# Fitting an antibody to a VbhA domain

The binder covers a surface that runs from the target's extended N-terminal segment, across a tryptophan-bearing loop and the helix after it, to a nonpolar patch bordered by arginines. The target is an antitoxin VbhA domain-containing protein from Microvirga, and the binder is an antibody Fv.

Target sequence: MTYSRDTTAISEITGQAVNTWSEEWQHECEARAVLKMSKEERDRFFNGKKDADGKTIDRGVISIRGLKSAEQIRTTVERMQVARG

Starting design: VH: QVQLQQSGPRLVRPSQTLSLTCAISGDSISSDMAYWSWIRQSPSRGLEWLGRTYYRSKWLNDYAVSVKSRITVNPDTSRNQFTLQLNSVTPEDTALYYCARSDLLIKPGAFSYWGQGTLVTVSS VL: QSALTQPASVSGSPGQSITISCTGTSSDIGSSNYVTWYQQHPDKAPKVLLYYVSSRASGVSSRFSGSKSGNTASLTISGLQAEDQADYHCSSYGSGPRNVFGGGTKLTVL

The two are predicted to dock like this:
Amino acid sequence: MTYSRDTTAISEITGQAVNTWSEEWQHECEARAVLKMSKEERDRFFNGKKDADGKTIDRGVISIRGLKSAEQIRTTVERMQVARG
Amino acid sequence: QVQLQQSGPRLVRPSQTLSLTCAISGDSISSDMAYWSWIRQSPSRGLEWLGRTYYRSKWLNDYAVSVKSRITVNPDTSRNQFTLQLNSVTPEDTALYYCARSDLLIKPGAFSYWGQGTLVTVSS
Amino acid sequence: QSALTQPASVSGSPGQSITISCTGTSSDIGSSNYVTWYQQHPDKAPKVLLYYVSSRASGVSSRFSGSKSGNTASLTISGLQAEDQADYHCSSYGSGPRNVFGGGTKLTVL
Repeated sequence: MTYSRDTTAISEITGQAVNTWSEEWQHECEARAVLKMSKEERDRFFNGKKDADGKTIDRGVISIRGLKSAEQIRTTVERMQVARG
Repeated sequence: QVQLQQSGPRLVRPSQTLSLTCAISGDSISSDMAYWSWIRQSPSRGLEWLGRTYYRSKWLNDYAVSVKSRITVNPDTSRNQFTLQLNSVTPEDTALYYCARSDLLIKPGAFSYWGQGTLVTVSS
Repeated sequence: QSALTQPASVSGSPGQSITISCTGTSSDIGSSNYVTWYQQHPDKAPKVLLYYVSSRASGVSSRFSGSKSGNTASLTISGLQAEDQADYHCSSYGSGPRNVFGGGTKLTVL
């Protein structure tokens, strides 16, 4: 029986197949999204943004998800950059 | 501003295929920040995530184990829509069906946008 | 067959505080911070109240708060109001990209 309903993808970091419902795939998707950001977008993503009056417009991932989660994202980004050469 | 509008038949006979459509406005189905899901709700069992389609350089799908053998979720990029097909339905598939969008980065796993719901009855 | 366990119902009087629990496995709740709480009024789609355990969605009152201890996430509603009468659902991504939901809790405000 051939199941094509669930998908697999090739990890950009390891070169091996991963199930797209895996935590590994989720982290790589996050890293790819961060790598597409401009410097300003990336800063806003991690640190958030305040308006001219100091009112928070966006909370960043450090505030929402904590430093540990933010560092995991940065580590995955670094691994992906290395893999891309 | 993202809005999800559902359509499809409300009555399906046992052993037939349940088919529903979710039309998207205010976002592109090809957004690499989005996940497009079907979720159903029965009075006795609550909410149940069924599966999703999404674009990350290619089209991908993930399905709940409970329905994996019967479900297909397909994008339609030309109409900015996605569909649910659930084959071989039984009365146990009677439920209120929702389409929903979740985001990759800030709110992982949270469905911030929902369709209006379609109550599908599978009559025995 | 809900992956997460919630009480079927909870009640409270206006002005009181109530807490709704959501218990799962270590992989669903204990080691995952992707916990979301939804409010659902009759005939309406669920609305996100809290995400990532304790972060409030835009426009959600600070009367709603969330926490997690061990394998149990909790939603606390303080200063109960009549409009809080609704169904409440928890969900988790667990350790994968799939969502699992609790069975839901009906809150009655007396």

Binder residues are marked HC (heavy chain) or LC (light chain), and unmarked residues belong to the target. Numbering is sequential along each chain and follows no antibody scheme. All structures and binding outcomes here come from computation, with none measured. Each round changes the template, the best design so far, and is compared with it.

## The CDR3 loops and LC CDR1

Problem 1. What does LC G96->N do in CDR3?

Solution. Computed binding goes up, and this design becomes the template. The glycine grazes W21 and E23, while the asparagine has no consistent target contact, so the contacts do not explain the gain.

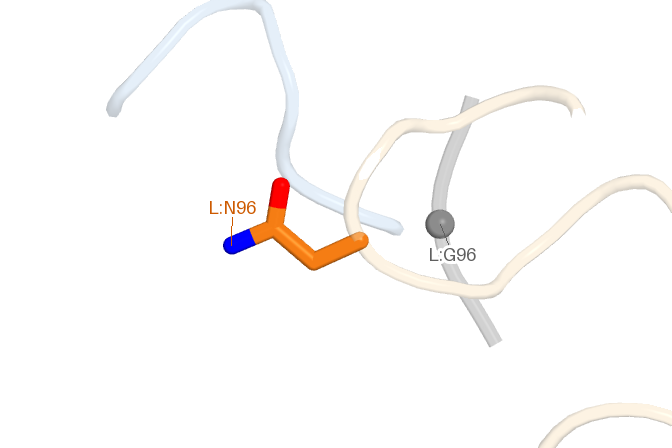
LC G96->N, with the old binder laid onto the new pose, shows old in gray and new in orange, with no target residue (blue in other close-ups) near enough to draw. In every panel, a dashed line is a polar contact in that particular model; only those that persist from model to model count as bonds in the text.

Problem 2. How does LC R98->M, which removes a charge from the same loop, fare?

Solution. It ranks lower and is dropped. Both side chains rest against W21, but HC K58 loses its hydrogen bond to the T8 backbone. Packing alone seems not to replace what arginine offers.

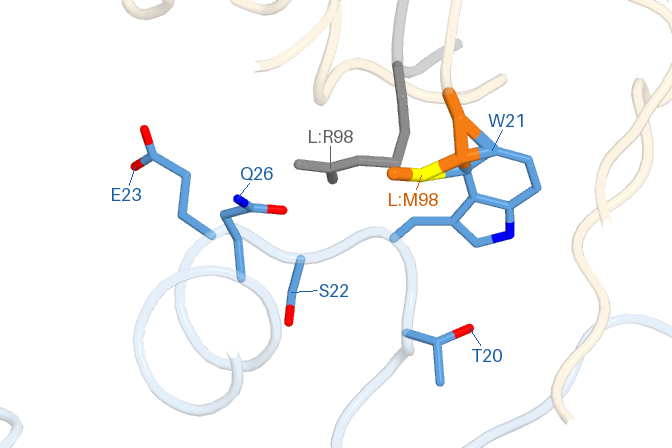
LC R98->M is shown with T20, W21, S22, E23 and Q26.

Problem 3. What follows from HC L104->T in CDR3?

Solution. Computed binding goes down sharply, so the leucine stays. Threonine keeps the packing against C29 and E30 and adds a backbone hydrogen bond to Q26. However, the HC K68 salt bridge to D6 disappears, as do hydrogen bonds from HC K58 and LC Y52 to the target backbone. The shorter, branched side chain may shift how the whole antibody sits.

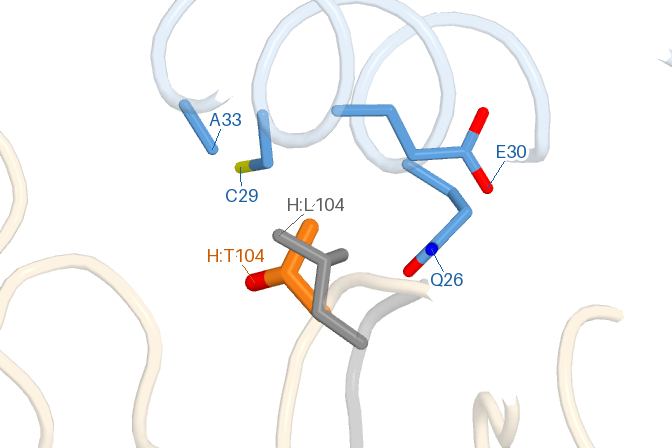
HC L104->T is shown with Q26, C29, E30 and A33.

Problem 4. How does a smaller ring in CDR1, LC Y34->H, compare?

Solution. It ranks about level, and the template keeps tyrosine. Tyrosine lies against R65 and hydrogen-bonds to it, whereas histidine only brushes it. That interaction appears to contribute little in this template.

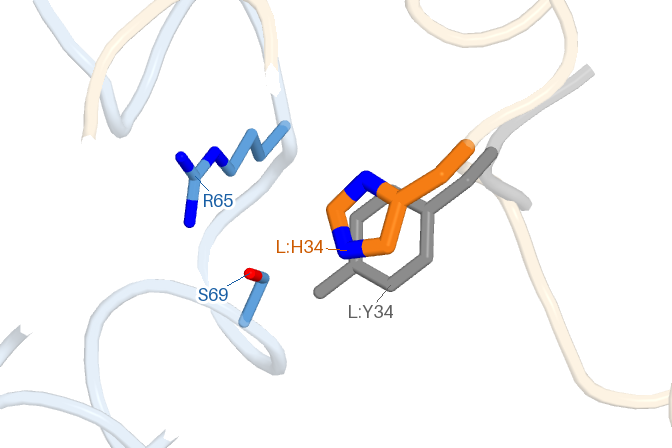
LC Y34->H is shown with R65 and S69.

Problem 5. What does a short polar side chain, LC R98->S, do in CDR3?

Solution. It is computed to be unfavorable and is discarded. Arginine lies against W21, while serine makes no lasting target contact, probably because it cannot reach the ring.

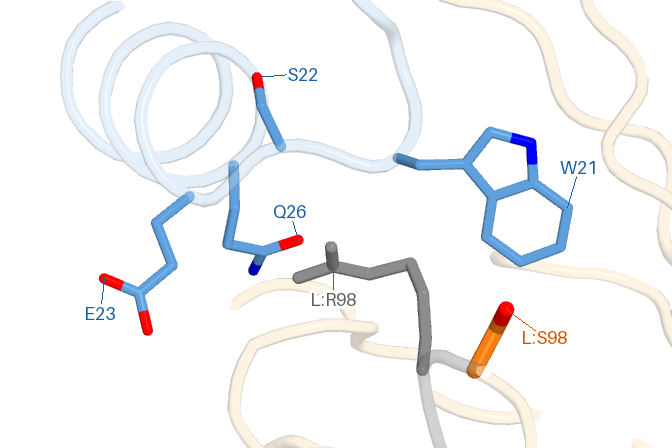
LC R98->S is shown with W21, S22, E23 and Q26.

## The CDR2 loops and their partners

Problem 6. What is the effect of HC W59->Y/N61->H in CDR2?

Solution. Computed binding is essentially unchanged, and neither change is kept. HC W59 only skims T7, and its replacement has no stable contact. HC N61 makes backbone hydrogen bonds with T7 and T20, which fade to glancing contacts with histidine. The contacts leave unclear why this costs so little.

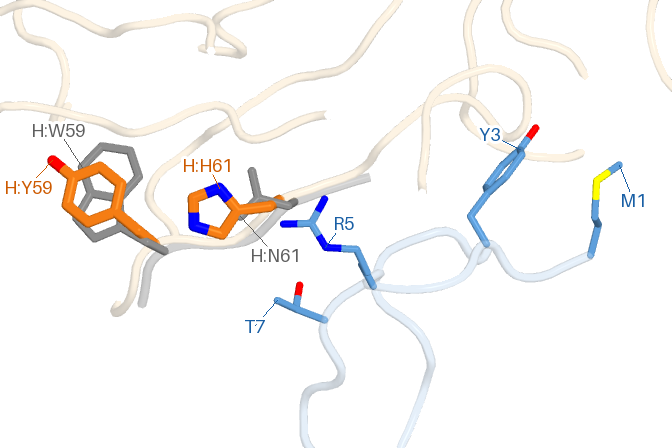
HC W59->Y/N61->H is shown with M1, Y3, R5 and T7.

Problem 7. How does HC L60->I/L105->E, spanning CDR2 and CDR3, fare?

Solution. It ranks far lower and is rejected, with no reliable placement on the target. In the template, HC L60 sits against T20 and W25, and HC L105 against E30, A33 and F45. Glutamate might be repelled by E30 and poorly suited to its nonpolar neighbors, but the changes cannot be judged separately.

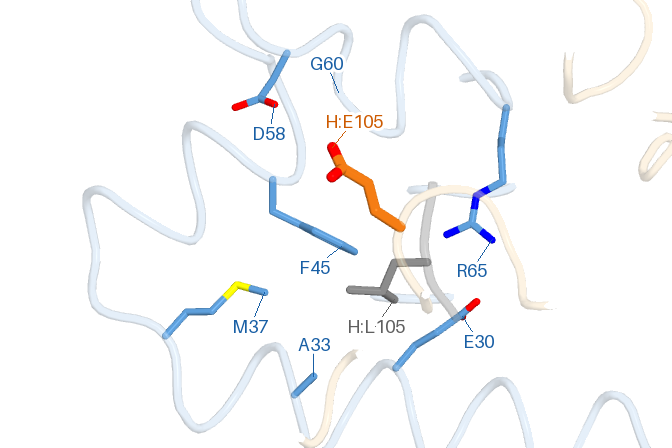
HC L105->E is shown with nearby residues including E30, A33, F45 and R65.

Problem 8. What happens with an aromatic ring in CDR2, LC S55->F?

Solution. The change is computed to be strongly unfavorable, and serine stays. Serine hardly reaches R59 and I64, whereas phenylalanine presses against both and S63. Yet hydrogen bonds from HC Y35 to Q26 and HC Y54 to W25 vanish, along with the HC K68 salt bridge to D6. The added bulk may tilt the heavy chain out of position.

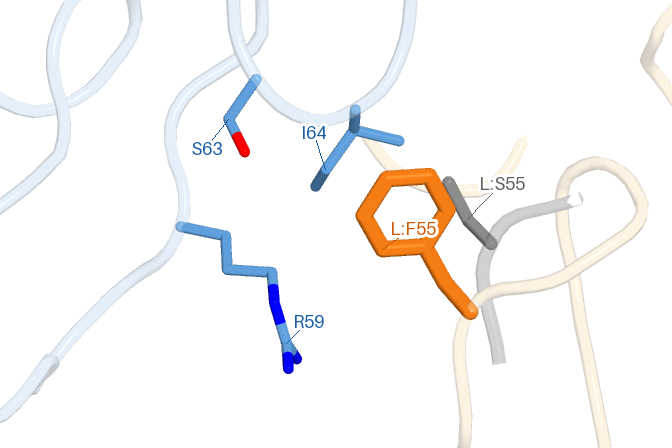
LC S55->F is shown with R59, S63 and I64.

Problem 9. What comes of HC K58->R/LC S32->Y, in CDR2 and CDR1 respectively?

Solution. The pair ranks higher, and both changes enter the template. Arginine preserves lysine's hydrogen bond to the T8 backbone. Tyrosine packs against E23 and hydrogen-bonds to it, where serine had no regular contact. HC D62 also gains packing with T20, and HC L104 a backbone hydrogen bond to Q26. Reaching E23 plausibly helps, though neither change is tested alone.

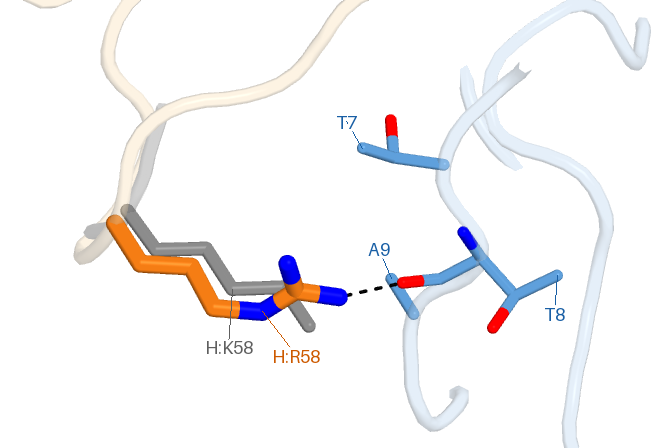
HC K58->R is shown with T7, T8 and A9.

## Along the helix from E23 to A33

Problem 10. What does trimming a CDR3 side chain with HC L105->A do?

Solution. Computed binding goes down, and the template stands. Alanine retains contact with E30 and F45 and the backbone hydrogen bond to R65, but loses A33. Although HC I106 picks up G60, HC CDR2 loses interactions with W25 and T7. Leucine probably fills this space more completely.

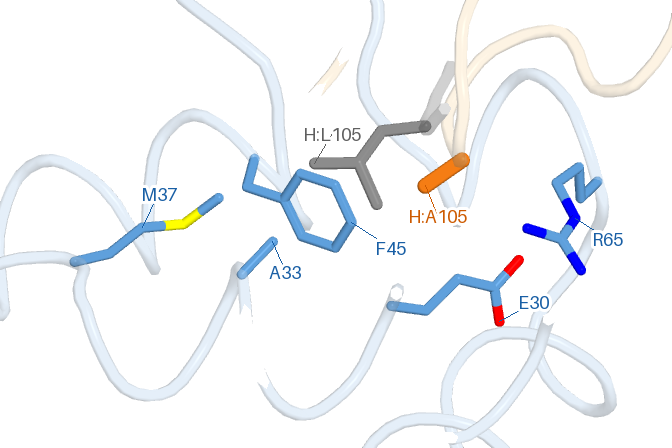
HC L105->A is shown with E30, A33, M37, F45 and R65.

Problem 11. Where does LC P97->M in CDR3 rank?

Solution. It ranks much lower and is set aside. Proline has no persistent contact in this template, while methionine reaches W21, E23 and Q26. Meanwhile, HC L60 loses its packing with T7, and HC N61 its backbone pairing there. Proline may be shaping the loop, or methionine may crowd the interface.

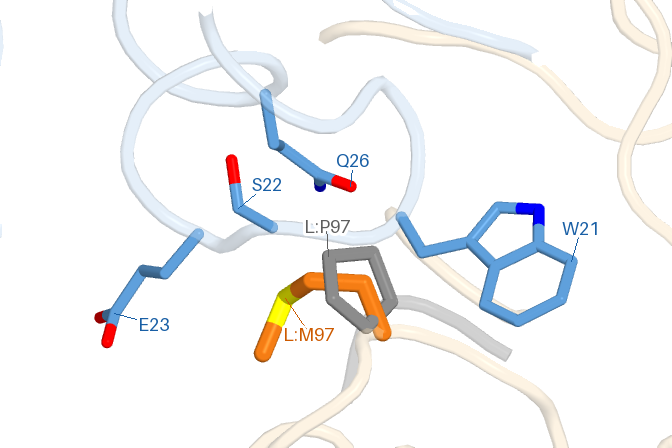
LC P97->M is shown with W21, S22, E23 and Q26.

Problem 12. What results from HC Y35->H/R58->K, a CDR1 change with a CDR2 reversion?

Solution. Computed binding goes down steeply, no dependable complex emerges, and neither change is retained. In the template, HC Y35 hydrogen-bonds to Q26 and HC R58 to the T8 backbone. Lysine made that same bond earlier, so suspicion falls on the shorter histidine, though this round does not isolate it.

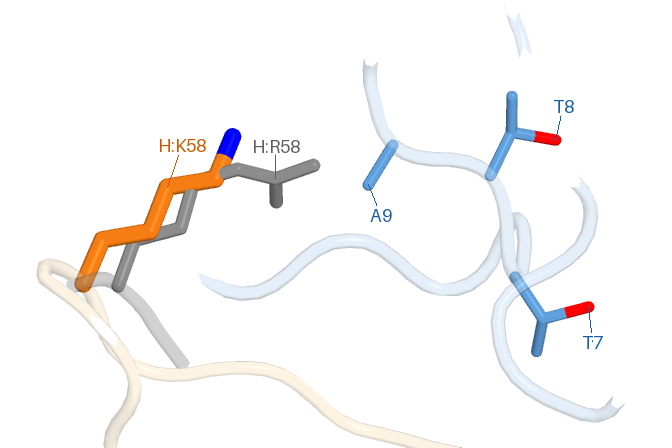
HC R58->K is shown with T7, T8 and A9.

Problem 13. How does LC Y32->E in CDR1 compare?

Solution. It is computed to be highly unfavorable, so tyrosine remains. The ring's packing and hydrogen bond with E23 give way to a negative charge close to that acidic residue. Repulsion, added to the lost contact, is the likely cause.

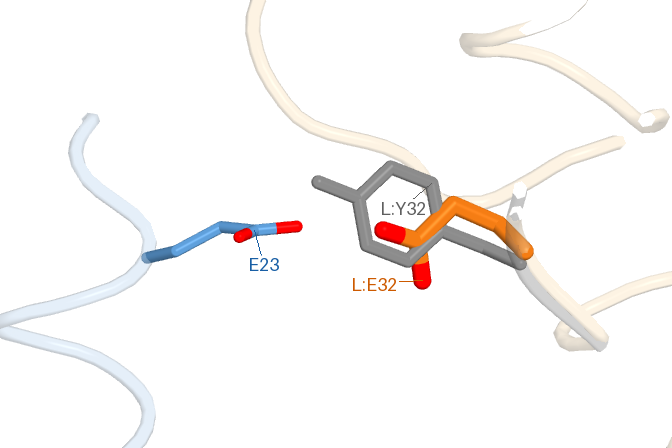
LC Y32->E is shown with E23.

## The patches around F45 and W21

Problem 14. What does moving a side-chain branch in CDR3, HC I106->L, do?

Solution. Computed binding goes up, and the change joins the template. Isoleucine contacts F45 and I64, and leucine keeps both while adding V61. With its branch farther from the backbone, leucine seems to match this nonpolar patch more closely.

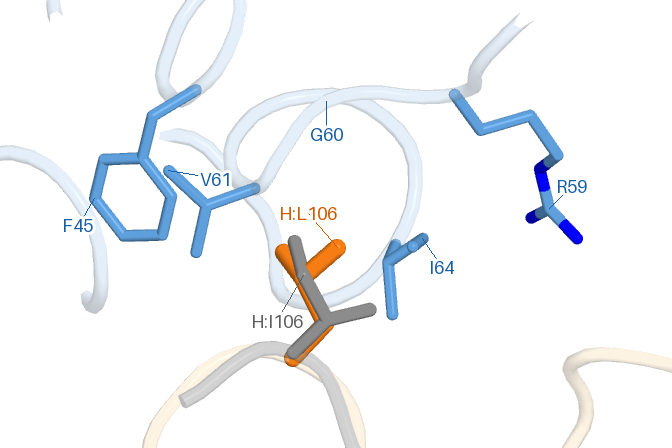
HC I106->L is shown with F45, R59, G60, V61 and I64.

Problem 15. How does LC R98->M in CDR3 fare on this template?

Solution. It ranks lower and is not adopted. Arginine now forms a salt bridge with E23 and a hydrogen bond to the W21 backbone, besides packing against W21. Methionine keeps only the packing. LC Y34 also lets go of E23, and HC D62 of the W21 backbone, suggesting that arginine supports a wider polar network.

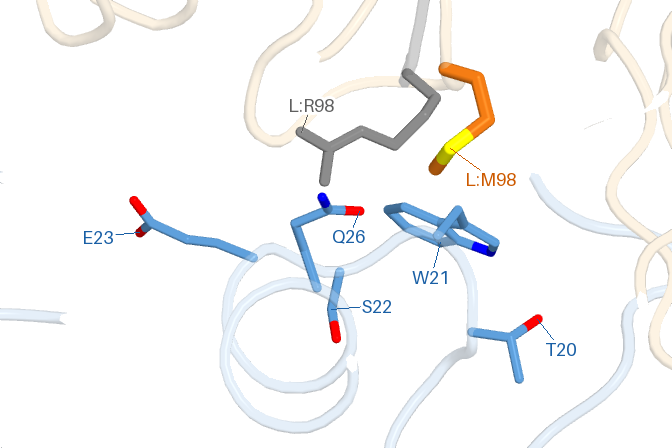
LC R98->M is shown with T20, W21, S22, E23 and Q26.

Problem 16. What does HC L105->A do with leucine next to it at HC 106?

Solution. Computed binding goes down a long way, and the change is dropped. Alanine again loses A33 while holding E30, F45 and R65. LC Y52 gains a hydrogen bond to S69, but HC D62 loses contacts with T20 and W21, and HC Y63 its packing with R5. The larger penalty suggests that a change's cost depends on its surroundings.

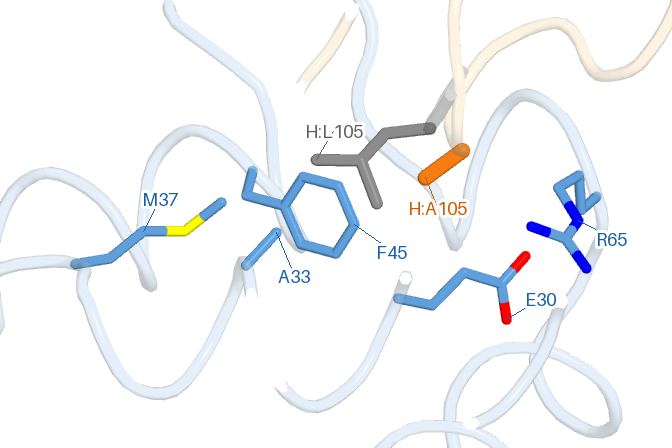
HC L105->A is shown with E30, A33, M37, F45 and R65.

Problem 17. What about a larger side chain there, HC L105->Y?

Solution. It ranks far lower, and leucine stays. Leucine nestles among E30, A33 and F45, but the tyrosine design yields no trustworthy bound structure to compare. The ring may be too large for the space.

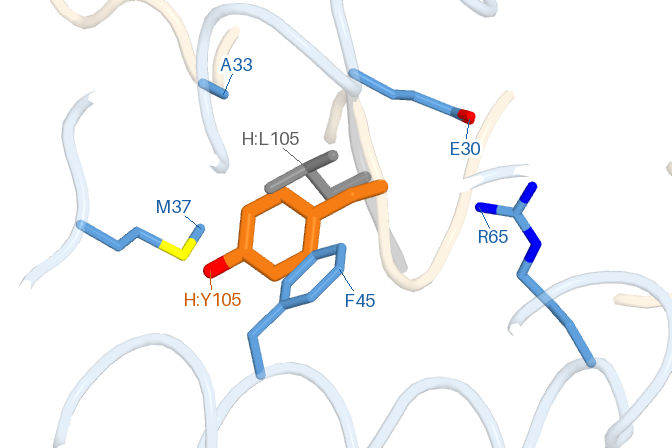
HC L105->Y is shown with E30, A33, M37, F45 and R65.

Problem 18. What does a branched nonpolar side chain, LC R98->L, do in CDR3?

Solution. It is computed to be unfavorable, leaving the template as it is. Leucine touches W21 but lacks arginine's hydrogen bond there and its salt bridge to E23. As with methionine, LC Y34 loses E23 and HC D62 loses the W21 backbone, which again points to arginine's charged tip.

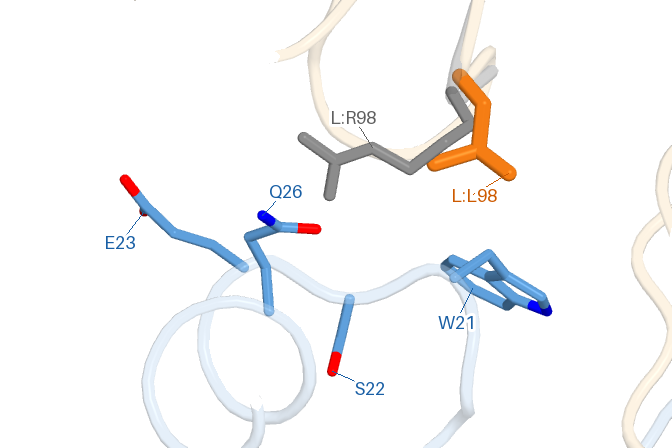
LC R98->L is shown with W21, S22, E23 and Q26.

## The whole interface

The best design comes from round 14 and carries HC K58->R/I106->L and LC S32->Y/G96->N. In computed binding it ranks far higher than the start, and its interface is confidently predicted.

Final design: VH: QVQLQQSGPRLVRPSQTLSLTCAISGDSISSDMAYWSWIRQSPSRGLEWLGRTYYRSRWLNDYAVSVKSRITVNPDTSRNQFTLQLNSVTPEDTALYYCARSDLLLKPGAFSYWGQGTLVTVSS VL: QSALTQPASVSGSPGQSITISCTGTSSDIGSYNYVTWYQQHPDKAPKVLLYYVSSRASGVSSRFSGSKSGNTASLTISGLQAEDQADYHCSSYGSNPRNVFGGGTKLTVL

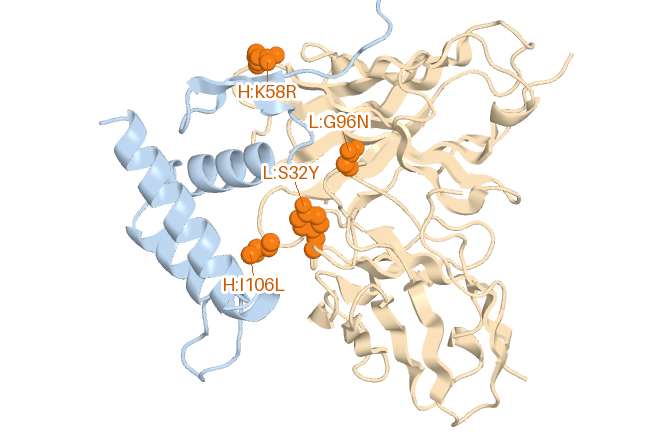
The final complex shows the target in pale blue and the binder in pale orange, with side chains that differ from the start as orange spheres.

The predictions favor leucines across HC CDR3: HC L104 against C29 and E30, HC L105 among E30, A33 and F45, and HC L106 against F45, V61 and I64. Size and shape appear to matter, since both alanine and tyrosine rank lower at HC 105.

Around W21 and E23, they favor a long, positive side chain at LC 98, proline at LC 97 and asparagine over glycine at LC 96. Tyrosine at LC 32 is favored together with arginine at HC 58. The modelled interface also retains hydrogen bonds from HC Y35 to Q26 and HC Y54 to W25, and the HC K68 salt bridge to D6.

The predictions argue against an acidic side chain facing E23, and less certainly against one beside E30. They also disfavor added bulk at LC 55 and LC 97, where new local packing comes with lost heavy-chain contacts elsewhere.